# An antibody Fv against a bacterial thiamine-binding domain protein

The starting design was an antibody Fv whose heavy and light chains both rested on a bacterial thiamine-binding protein domain-containing protein.

Target sequence: MAMVAVSISPIGTGETSVSHFVAEAERVLARYPALNYRLDPMFTTIEGDLSTIFAAIQEMHEALVAMGAKRLSTVIKIDDRRDVHHSMDEKVAAVLAKLNGEGASEWE

Starting design: VH: QVQLVESGGGVVQPGRSLRLSCAASGFTSDSNLEHWVRQTPDRGLEWVAIINLGSGRTFYADSVKGRFTISRDNYKNTLYLQMNSLRAEDTAVYFCARDSEIGGELIGILYWGQGTLVTVSS VL: DIQMTQSPSTLSASVGDRVTITCRASQSVIRQLAWYQQKPGKAPKLLIYKASNLQTGVPSRFSGSGSGTEFTLTISGLQPDDFVTYYCLQYLGPYTFGQGTKVEIK

Predicted starting complex, target first:
Amino acid sequence: MAMVAVSISPIGTGETSVSHFVAEAERVLARYPALNYRLDPMFTTIEGDLSTIFAAIQEMHEALVAMGAKRLSTVIKIDDRRDVHHSMDEKVAAVLAKLNGEGASEWE
Amino acid sequence: QVQLVESGGGVVQPGRSLRLSCAASGFTSDSNLEHWVRQTPDRGLEWVAIINLGSGRTFYADSVKGRFTISRDNYKNTLYLQMNSLRAEDTAVYFCARDSEIGGELIGILYWGQGTLVTVSS
Amino acid sequence: DIQMTQSPSTLSASVGDRVTITCRASQSVIRQLAWYQQKPGKAPKLLIYKASNLQTGVPSRFSGSGSGTEFTLTISGLQPDDFVTYYCLQYLGPYTFGQGTKVEIK
């Protein structure tokens, strides 16, 4: 299972057109039962099978082009950990524990 | 050794409700995806609903959307299917099922229960 | 939704024959396709996952191929226990099964 941060930015559209494109990308993701995701203004974090995530991202591109996007700029960061399954919440919790000094002995 | 055991099937009249249960045991954390799948002799296998245990998200086949609800009690390790407004075409053997993974990649449904028969007739 | 069209619906063959079963998807499922065997009165059994990978404990006479929209299951040297029903499943999007293929003894 993989954790992926993705940002797809349409180029040369107005701000109203941008929110419409973001909604369409989210609607694409909603059709994938095996994926867990969290949308925020800068990135969407997707968790699941990597092959399924790549298919979803490609479909998001096709959907935005079908809506009139002529140019897309996409940034993808992949954390493909095959030995341990980590949720988005578990990764955040681990960082928060370190910031508070908790769990220092658990990292030894 | 993974086991899925369905219960709650039976004969009901159209328009009535029925709740199916699926008790799970022996599972590791292979996958978060659990399903209901139904089967008739003339229509074969039909996927009905899925729950993603990680996100709580649920999905339904169009034929049951709005009438059926999939849910899970994680303390009892039990999957449910609430079937409302039952119709004759809902008559089927209902399986609960669960996905698996190999090398962190999904392989589809691996684990199946034995099935429970639901008959919707006057 | 992604529709799966499975053919043939029924296939007549003899022990020792080589047979193929085809599934076609209405849109690309990449390699997210599985093949199942089902004996009467039993739950389906996974044979092939990701189009071509043989599941543990499945005999090597079963093989799968294809990607995108067209997939085949091949059974080389049919055995008496193979005269049962087979289904494909796509698991890329909302799951959908093919209609099934009953393999019957000639």
């Amino acid at each position: 299972m993989a954790m992926v941060a993705v940002s797809i930015s349409p180029i040369g559209t107005g701000e109203t057109s941008v929110s419409h494109f973001v909604a369409e990308a989210e609607r694409v993701l909603a059709r994938y039962p095996a994926l867990n995701y969290r949308l925020d203004p800068m990135f969407t974090t997707i968790e699941g099978d990597l092959s399924t995530i790549f298919a979803a991202i490609q479909e998001m591109h096709e959907a935005l082009v079908a809506m009139g996007a002529k140019r897309l700029s996409t940034v993808i960061k992949i954390d493909d950990r095959r030995d341990v399954h980590h949720s988005m919440d578990e990764k955040v919790a681990a960082v928060l524990a370190k910031l508070n000094g908790e769990g220092a002995s658990e990292w030894e | 050794q993974v086991q899925l055991v369905e219960s709650g099937g039976g004969v009901v009249q159209p328009g009535r409700s029925l709740r199916l249960s699926c008790a799970a045991s022996g599972f590791t954390s292979d996958s978060n995806l659990e399903h209901w799948v139904r089967q008739t002799p003339d229509r074969g296998l039909e996927w009905v609903a899925i729950i993603n245990l990680g996100s709580g998200r649920t999905f339904y086949a169009d034929s049951v959307k709005g009438r059926f609800t999939i849910s899970r009690d994680n303390y009892k390790n039990t999957l449910y299917l609430q079937m409302n407004s039952l119709r004759a075409e809902d008559t089927a053997v209902y399986f609960c099922a669960r996905d698996s993974e190999i090398g962190g990649e999904l392989i589809g449904i691996l684990y199946w229960g034995q099935g429970t028969l639901v008959t919707v007739s006057s | 939704d992604i529709q799966m069209t499975q053919s043939p619906s029924t296939l007549s063959a003899s022990v020792g024959d080589r047979v193929t079963i085809t599934c076609r998807a209405s849109q690309s499922v990449i390699r997210q396709l599985a093949w199942y065997q089902q004996k009467p009165g039993k739950a389906p059994k996974l044979l092939i996952y990701k189009a071509s990978n043989l599941q543990t404990g499945v005999p090597s006479r079963f093989s799968g191929s294809g990607s995108g929209t067209e997939f085949t299951l091949t059974i080389s040297g049919l055995q008496p226990d193979d005269f049962v029903t087979y289904y494909c499943l796509q698991y890329l999007g909302p799951y959908t099964f093919g209609q099934g293929t009953k393999v019957e003894i000639k």

All structures and binding changes were predicted by computation, and none was confirmed by measurement. Numbering is sequential along each chain. Binder residues are labelled heavy or light, and the others are the target's.

Heavy Ile50, heavy Phe59 and light Pro94 gathered around Pro33 in a target loop, while heavy Asn52 and heavy Arg57 hydrogen-bonded to the backbone in and beside that loop. The backbone of CDR-H3 bonded to Met1, Asp49 and Arg82. Light Ile30 and light Leu92 lay against the helix bearing Thr52 and Ala55.

Each step began from the reference, the best design so far.

## Step 1: heavy Arg57Lys and Gly103Ser

Lysine went in place of heavy Arg57, which had bonded to the backbone of Ala30, Tyr32 and Leu35, and serine in place of heavy Gly103, whose backbone bonded to Arg82. The pair left predicted binding essentially unchanged.

Serine kept the Arg82 bond, but lysine only grazed Tyr37. New bonds from heavy Asn52 and heavy Ser55 to Asn36 may have offset the loss.

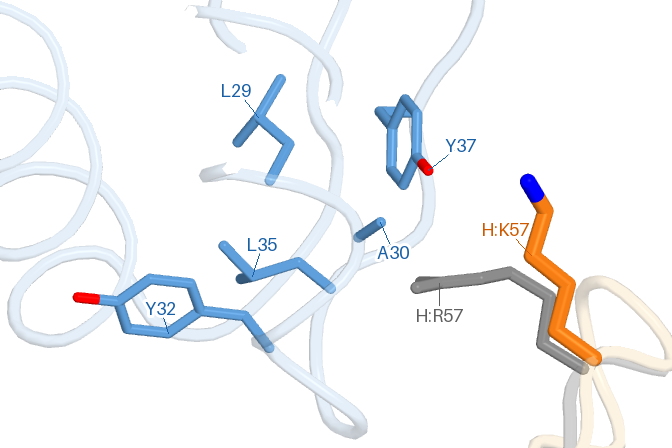
Lysine (orange) in place of heavy Arg57 (gray), with target Ala30, Tyr32, Leu35 and Tyr37 (blue). Each close-up shows one of several predicted models, with close polar atoms joined by dashes; the text goes by what most predictions agree on, which may be fewer bonds.

## Step 2: heavy Gly54Thr

The binder was altered by threonine in place of heavy Gly54, which had scarcely reached Asn36. Its modelled grip stayed much as it was.

Threonine packed against Asn36 and heavy Asn52 bonded to it. However, heavy Ser55 lost its packing there and heavy Gly103 its Arg82 bond, perhaps an even trade.

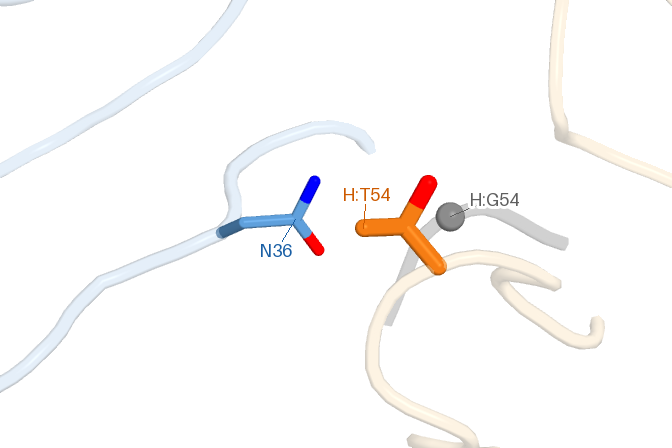
Threonine in place of heavy Gly54, with target Asn36.

## Step 3: heavy Gly103Phe

Given phenylalanine in place of heavy Gly103, the backbone partner of Arg82, the binder was predicted to bind about as before. Packing against Arg82 replaced the hydrogen bond, apparently to similar effect.

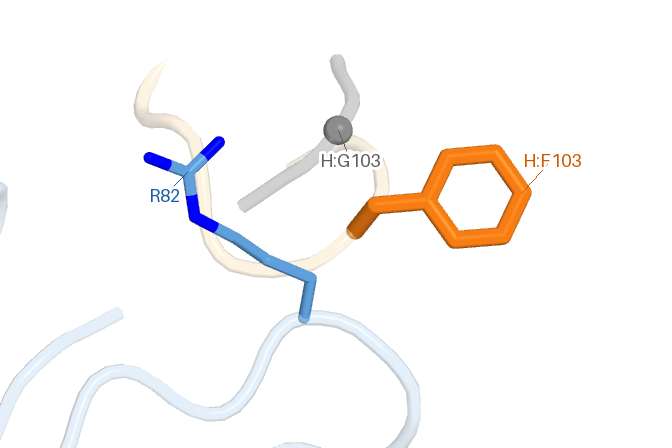
Phenylalanine in place of heavy Gly103, with target Arg82.

## Step 4: heavy Gly54Thr and light Pro94Ile

Threonine in place of heavy Gly54, near Asn36, returned alongside isoleucine in place of light Pro94, which had rested on Pro33. This sequence was predicted to bind more tightly and became the reference.

Threonine again met Asn36, and isoleucine packed against Pro33. Since threonine alone had made little difference, the gain probably depended on isoleucine, whose branched hydrocarbon may fit the target's proline ring better.

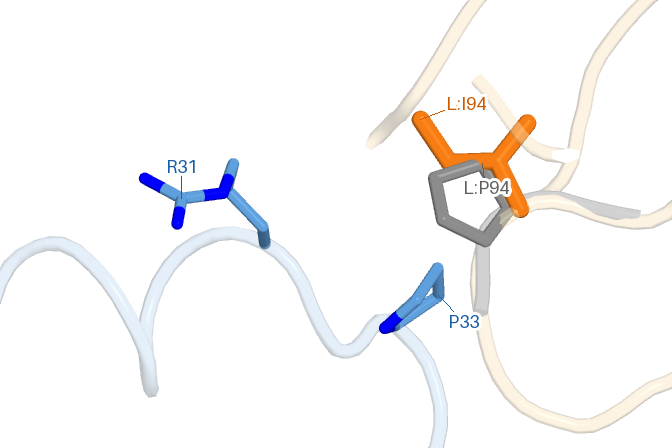
Isoleucine in place of light Pro94, with target Arg31 and Pro33.

## Step 5: heavy Ile50Thr and Ser55Ala

Binding was evaluated for threonine in place of heavy Ile50, which lay against Pro33, and alanine in place of heavy Ser55, now at the fringe of Asn36. They neither helped nor hurt predicted binding appreciably.

Both new residues only brushed their partners, suggesting that close packing from heavy position 50 was dispensable.

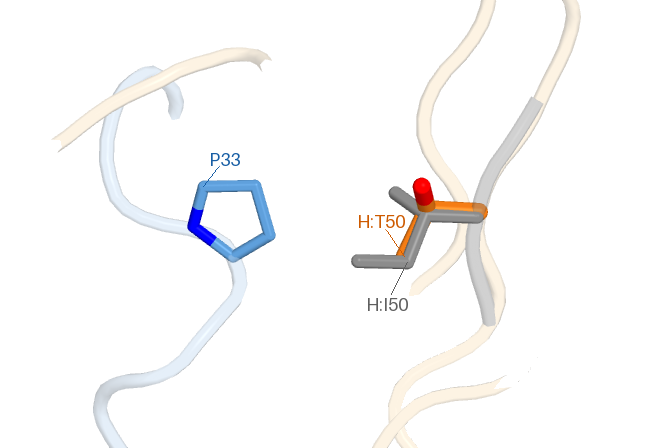
Threonine in place of heavy Ile50, with target Pro33 and the old binder laid onto the new pose.

## Step 6: light Ile30Val

Valine in place of light Ile30, which had packed against Ala55, strengthened predicted binding and joined the reference. The shorter side chain hardly reached Ala55, so the contacts did not explain the gain.

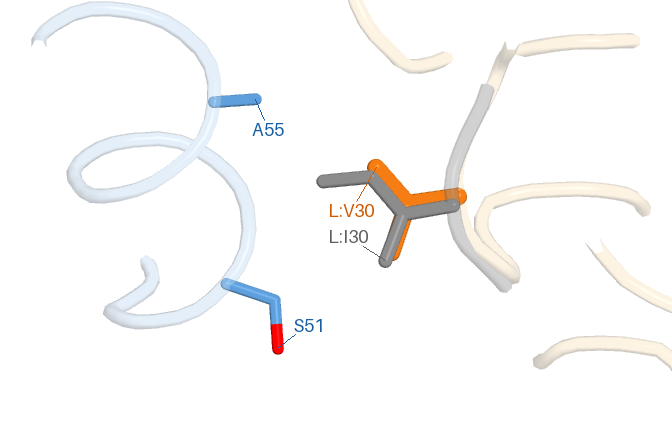
Valine in place of light Ile30, with target Ser51 and Ala55.

## Step 7: heavy Ile50Trp and Glu105Pro

The binder received tryptophan in place of heavy Ile50, on Pro33, and proline in place of heavy Glu105, which had skimmed Met1, Asp49 and Arg82. Its modelled grip loosened greatly.

Packing around Pro33 was rearranged, proline made no lasting contact, and CDR-H3 lost its backbone bonds to Met1 and Asp49. Tryptophan's bulk, proline's rigidity or both may have displaced that loop.

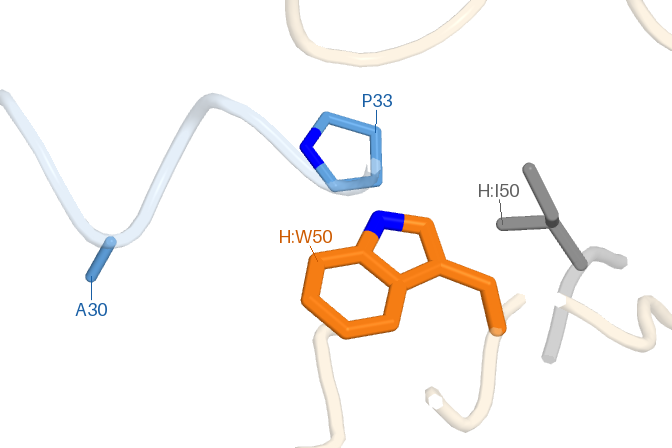
Tryptophan in place of heavy Ile50, with target Ala30 and Pro33.

## Step 8: light Leu92Val

With valine in place of light Leu92, which had nestled against Tyr32, Thr52 and Ala55, the binder was expected to bind less readily. All these contacts became marginal, probably because valine was too short to bridge the target's loop and helix.

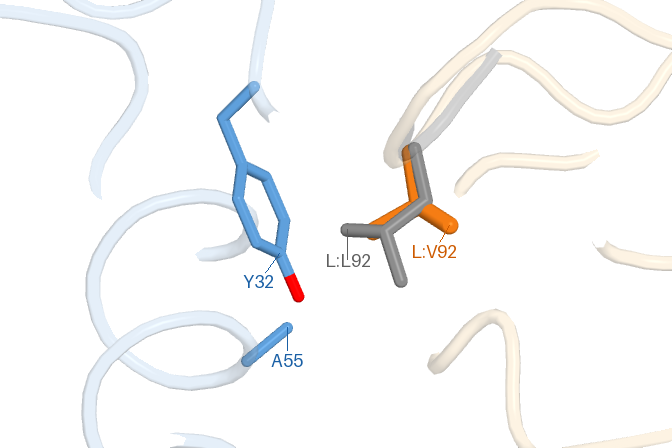
Valine in place of light Leu92, with target Tyr32 and Ala55 and the old binder laid onto the new pose.

## Step 9: heavy Gly104Pro and light Leu92His

Proline stood in place of heavy Gly104, which had paired backbones with Met1, and histidine in place of light Leu92, against Tyr32, Thr52 and Ala55. The sequence was predicted to bind more loosely.

Proline, lacking an amide hydrogen, touched Met1 and Arg82 without the backbone bond. Histidine bonded to Tyr32 but gave up the helix. Either loss could have been responsible.

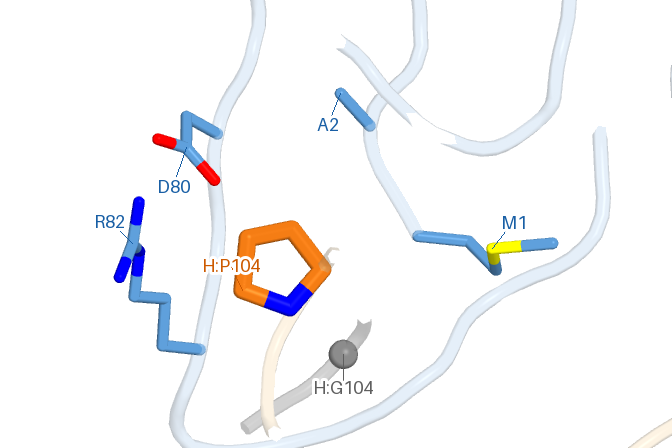
Proline in place of heavy Gly104, with target Met1 and Arg82.

## Step 10: heavy Thr54Pro

Proline was evaluated in place of heavy Thr54, which leaned on Asn36, and did little to help or hurt computed binding. The contact faded, implying that it had contributed little.

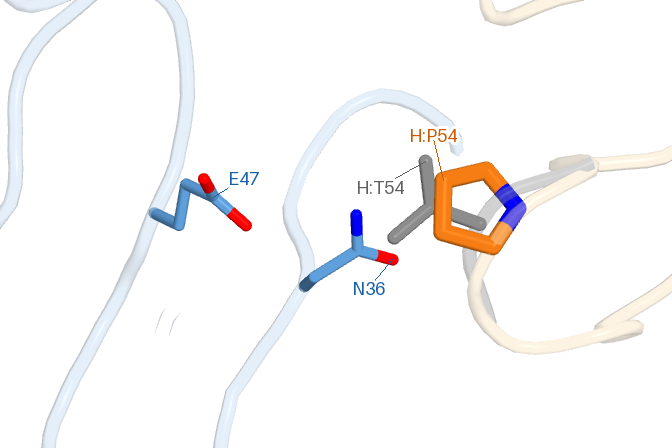
Proline in place of heavy Thr54, with target Asn36 and Glu47.

## Step 11: heavy Glu101Val and Gly104Phe

Valine in place of heavy Glu101 and phenylalanine in place of heavy Gly104, both partners of Met1, left predicted binding about the same.

Valine still packed against Met1. Phenylalanine preserved the backbone bond and reached Arg82, Asp83 and His85, polar neighbours that may offer a hydrophobic ring little reward.

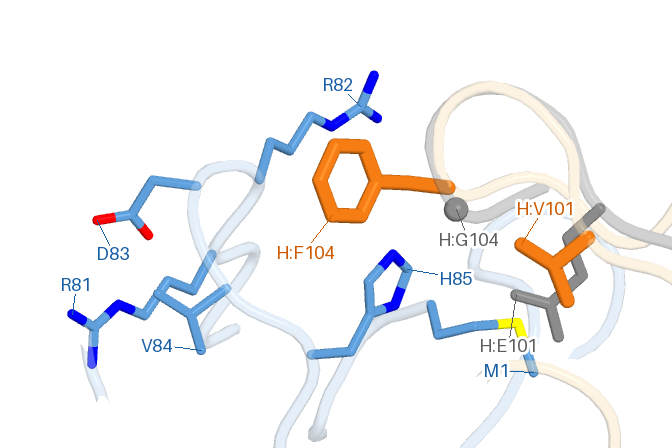
Phenylalanine in place of heavy Gly104 and valine in place of heavy Glu101, with target Met1, Arg82, Asp83 and His85.

## Step 12: heavy Glu101Trp

The binder was altered by tryptophan in place of heavy Glu101, which lay against Met1. Its modelled grip tightened, and the mutation entered the reference.

Tryptophan covered Met1, Gly48 and Asp49, although light Lys50 lost a bond to Ser51. The ring's breadth probably mattered more than removing a charge, since the valine variant had shown no gain.

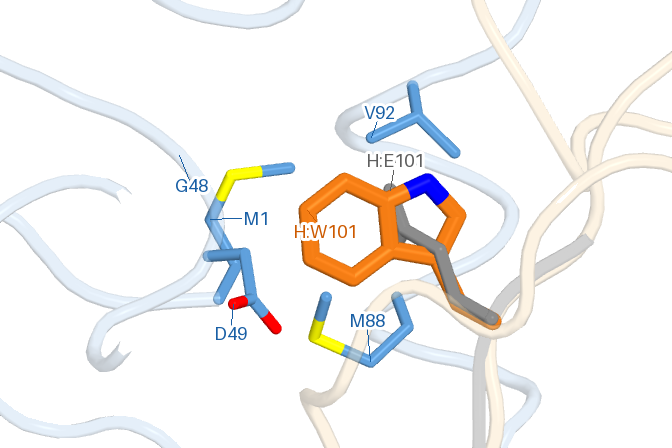
Tryptophan in place of heavy Glu101, with target Met1, Gly48 and Asp49 and the old binder laid onto the new pose.

## Step 13: heavy Leu106Ser

Carrying serine in place of heavy Leu106, which held Asp49 by packing and a backbone bond, the binder was expected to bind much as before. Serine kept both interactions, so leucine's bulk seemed unnecessary.

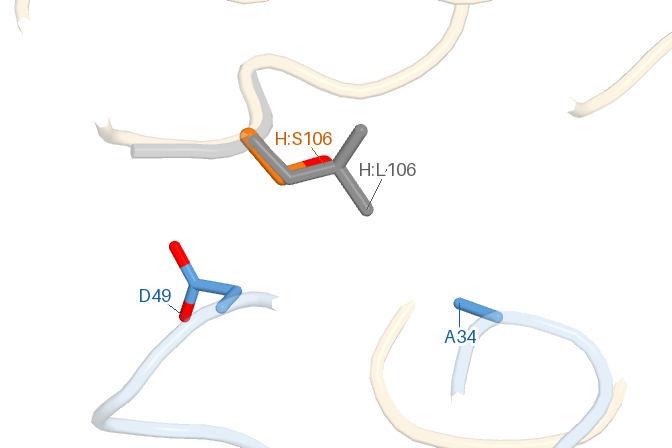
Serine in place of heavy Leu106, with target Ala34 and Asp49.

## Step 14: heavy Leu106Val and light Leu92Met

Valine went in place of heavy Leu106, on Asp49, and methionine in place of light Leu92, on Tyr32 and Thr52. This sequence was predicted to bind far more loosely.

The binder shifted. Methionine met Thr52 and Ala55 but left Tyr32, backbone bonds to Asp49 and Arg82 disappeared, and heavy Trp101 withdrew from Gly48 and Asp49. Valine's branching near the backbone or methionine's different shape may have unseated the interface.

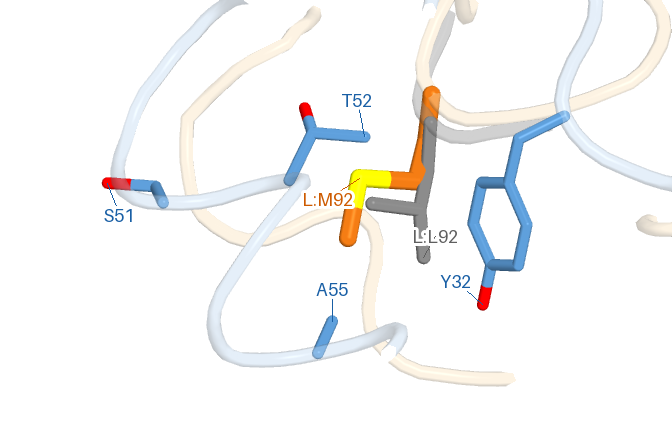
Methionine in place of light Leu92, with target Tyr32, Thr52 and Ala55.

## Step 15: heavy Asn52Tyr and light Gly93Val

Binding was evaluated for tyrosine in place of heavy Asn52, which bonded to Asn36 and the Pro33 backbone, and valine in place of light Gly93, which grazed Arg31 and Pro33. Together they hurt predicted binding severely.

Tyrosine touched Asn36 and bonded to Glu47, while valine met Arg31 and Tyr32. These contacts apparently could not replace the asparagine's bonds or a lost bond from heavy Arg57 to Ala30.

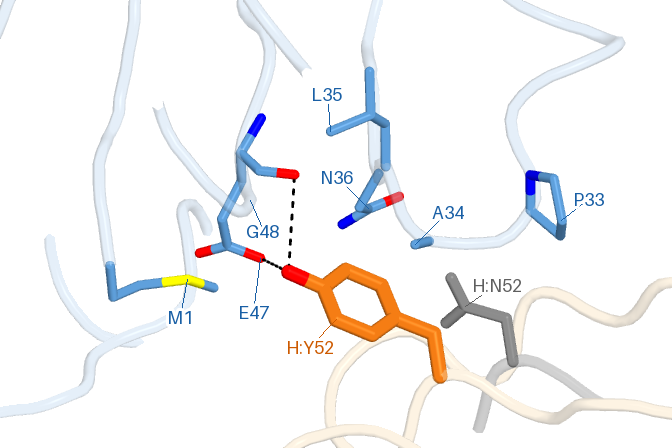
Tyrosine in place of heavy Asn52, with target Pro33, Asn36 and Glu47.

## Step 16: heavy Ser31Ile and Leu33Lys

Isoleucine in place of heavy Ser31, which had no stable contact, came with lysine in place of heavy Leu33, which rested on Ala34. The pair greatly weakened predicted binding.

Isoleucine found no partner. Lysine packed against Pro33 and Ala34 and bonded to the latter's backbone, but the binder moved and lost bonds to Ala30, Leu35 and Arg82. A long, charged side chain may have suited this nonpolar patch poorly, though it was not tested alone.

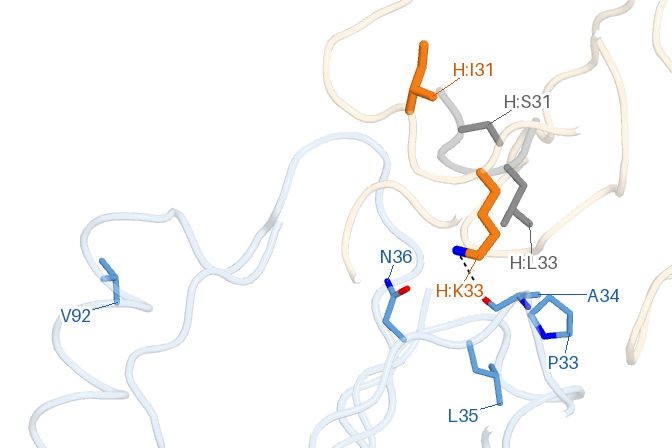
Lysine in place of heavy Leu33 and isoleucine in place of heavy Ser31, with target Pro33, Ala34 and Leu35.

## Step 17: heavy Thr54Ile

The binder received isoleucine in place of heavy Thr54, beside Asn36. Its modelled grip stayed about as it was. Isoleucine also packed against Asn36, suggesting that threonine's hydroxyl was not needed.

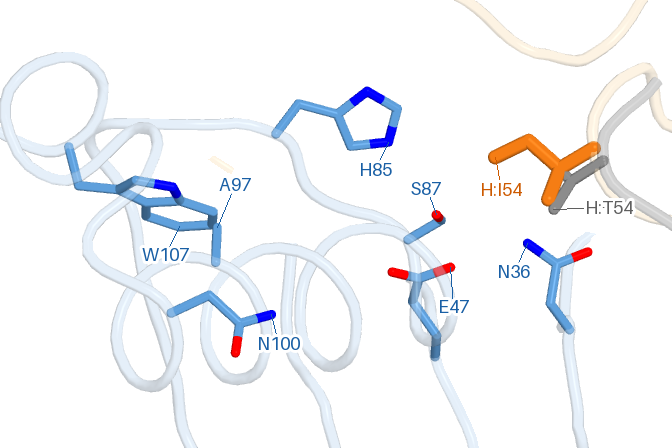
Isoleucine in place of heavy Thr54, with target Asn36 and Glu47.

## The final design

The best design was the reference from step 12, carrying heavy Thr54, heavy Trp101, light Val30 and light Ile94. It was predicted to bind far better than the start, with moderate confidence in the modelled interface.

Final design: VH: QVQLVESGGGVVQPGRSLRLSCAASGFTSDSNLEHWVRQTPDRGLEWVAIINLTSGRTFYADSVKGRFTISRDNYKNTLYLQMNSLRAEDTAVYFCARDSWIGGELIGILYWGQGTLVTVSS VL: DIQMTQSPSTLSASVGDRVTITCRASQSVVRQLAWYQQKPGKAPKLLIYKASNLQTGVPSRFSGSGSGTEFTLTISGLQPDDFVTYYCLQYLGIYTFGQGTKVEIK

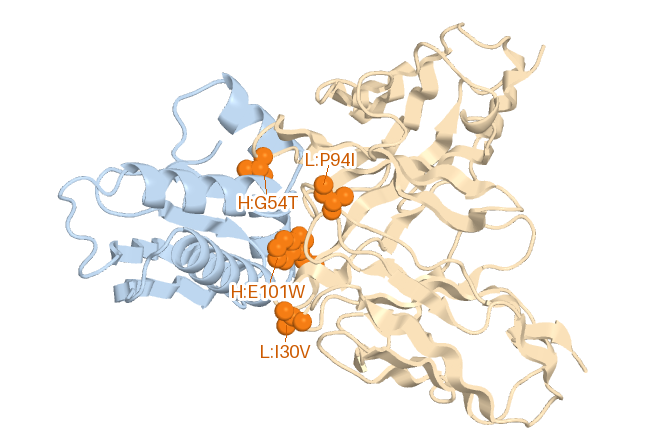
The final complex, with the target pale blue, the binder pale orange and the mutated side chains as orange spheres.

## What this target wants from a binder

The predictions favored hydrophobic side chains of particular sizes: isoleucine at light 94 against Pro33, leucine at light 92 bridging Tyr32 and Thr52, tryptophan at heavy 101 across Met1, Gly48 and Asp49, and, for unclear reasons, valine at light 30. Polar contacts framed this packing, with heavy Asn52 bonding to Pro33 and Asn36 and the CDR-H3 backbone to Met1, Asp49 and Arg82. Salt bridges joined light Lys50 to Asp49 and heavy Glu105 to Arg82. Heavy 54 and 103 tolerated varied residues.

The predictions disfavored shortening light Leu92. On the evidence of paired mutations only, they also argued against proline at heavy 104 or 105, large aromatics at heavy 50 or 52, lysine at heavy 33, and valine at heavy 106 or light 93. Every large predicted loss came with broken hydrogen bonds involving backbone, so added packing was best sought where it left those bonds intact.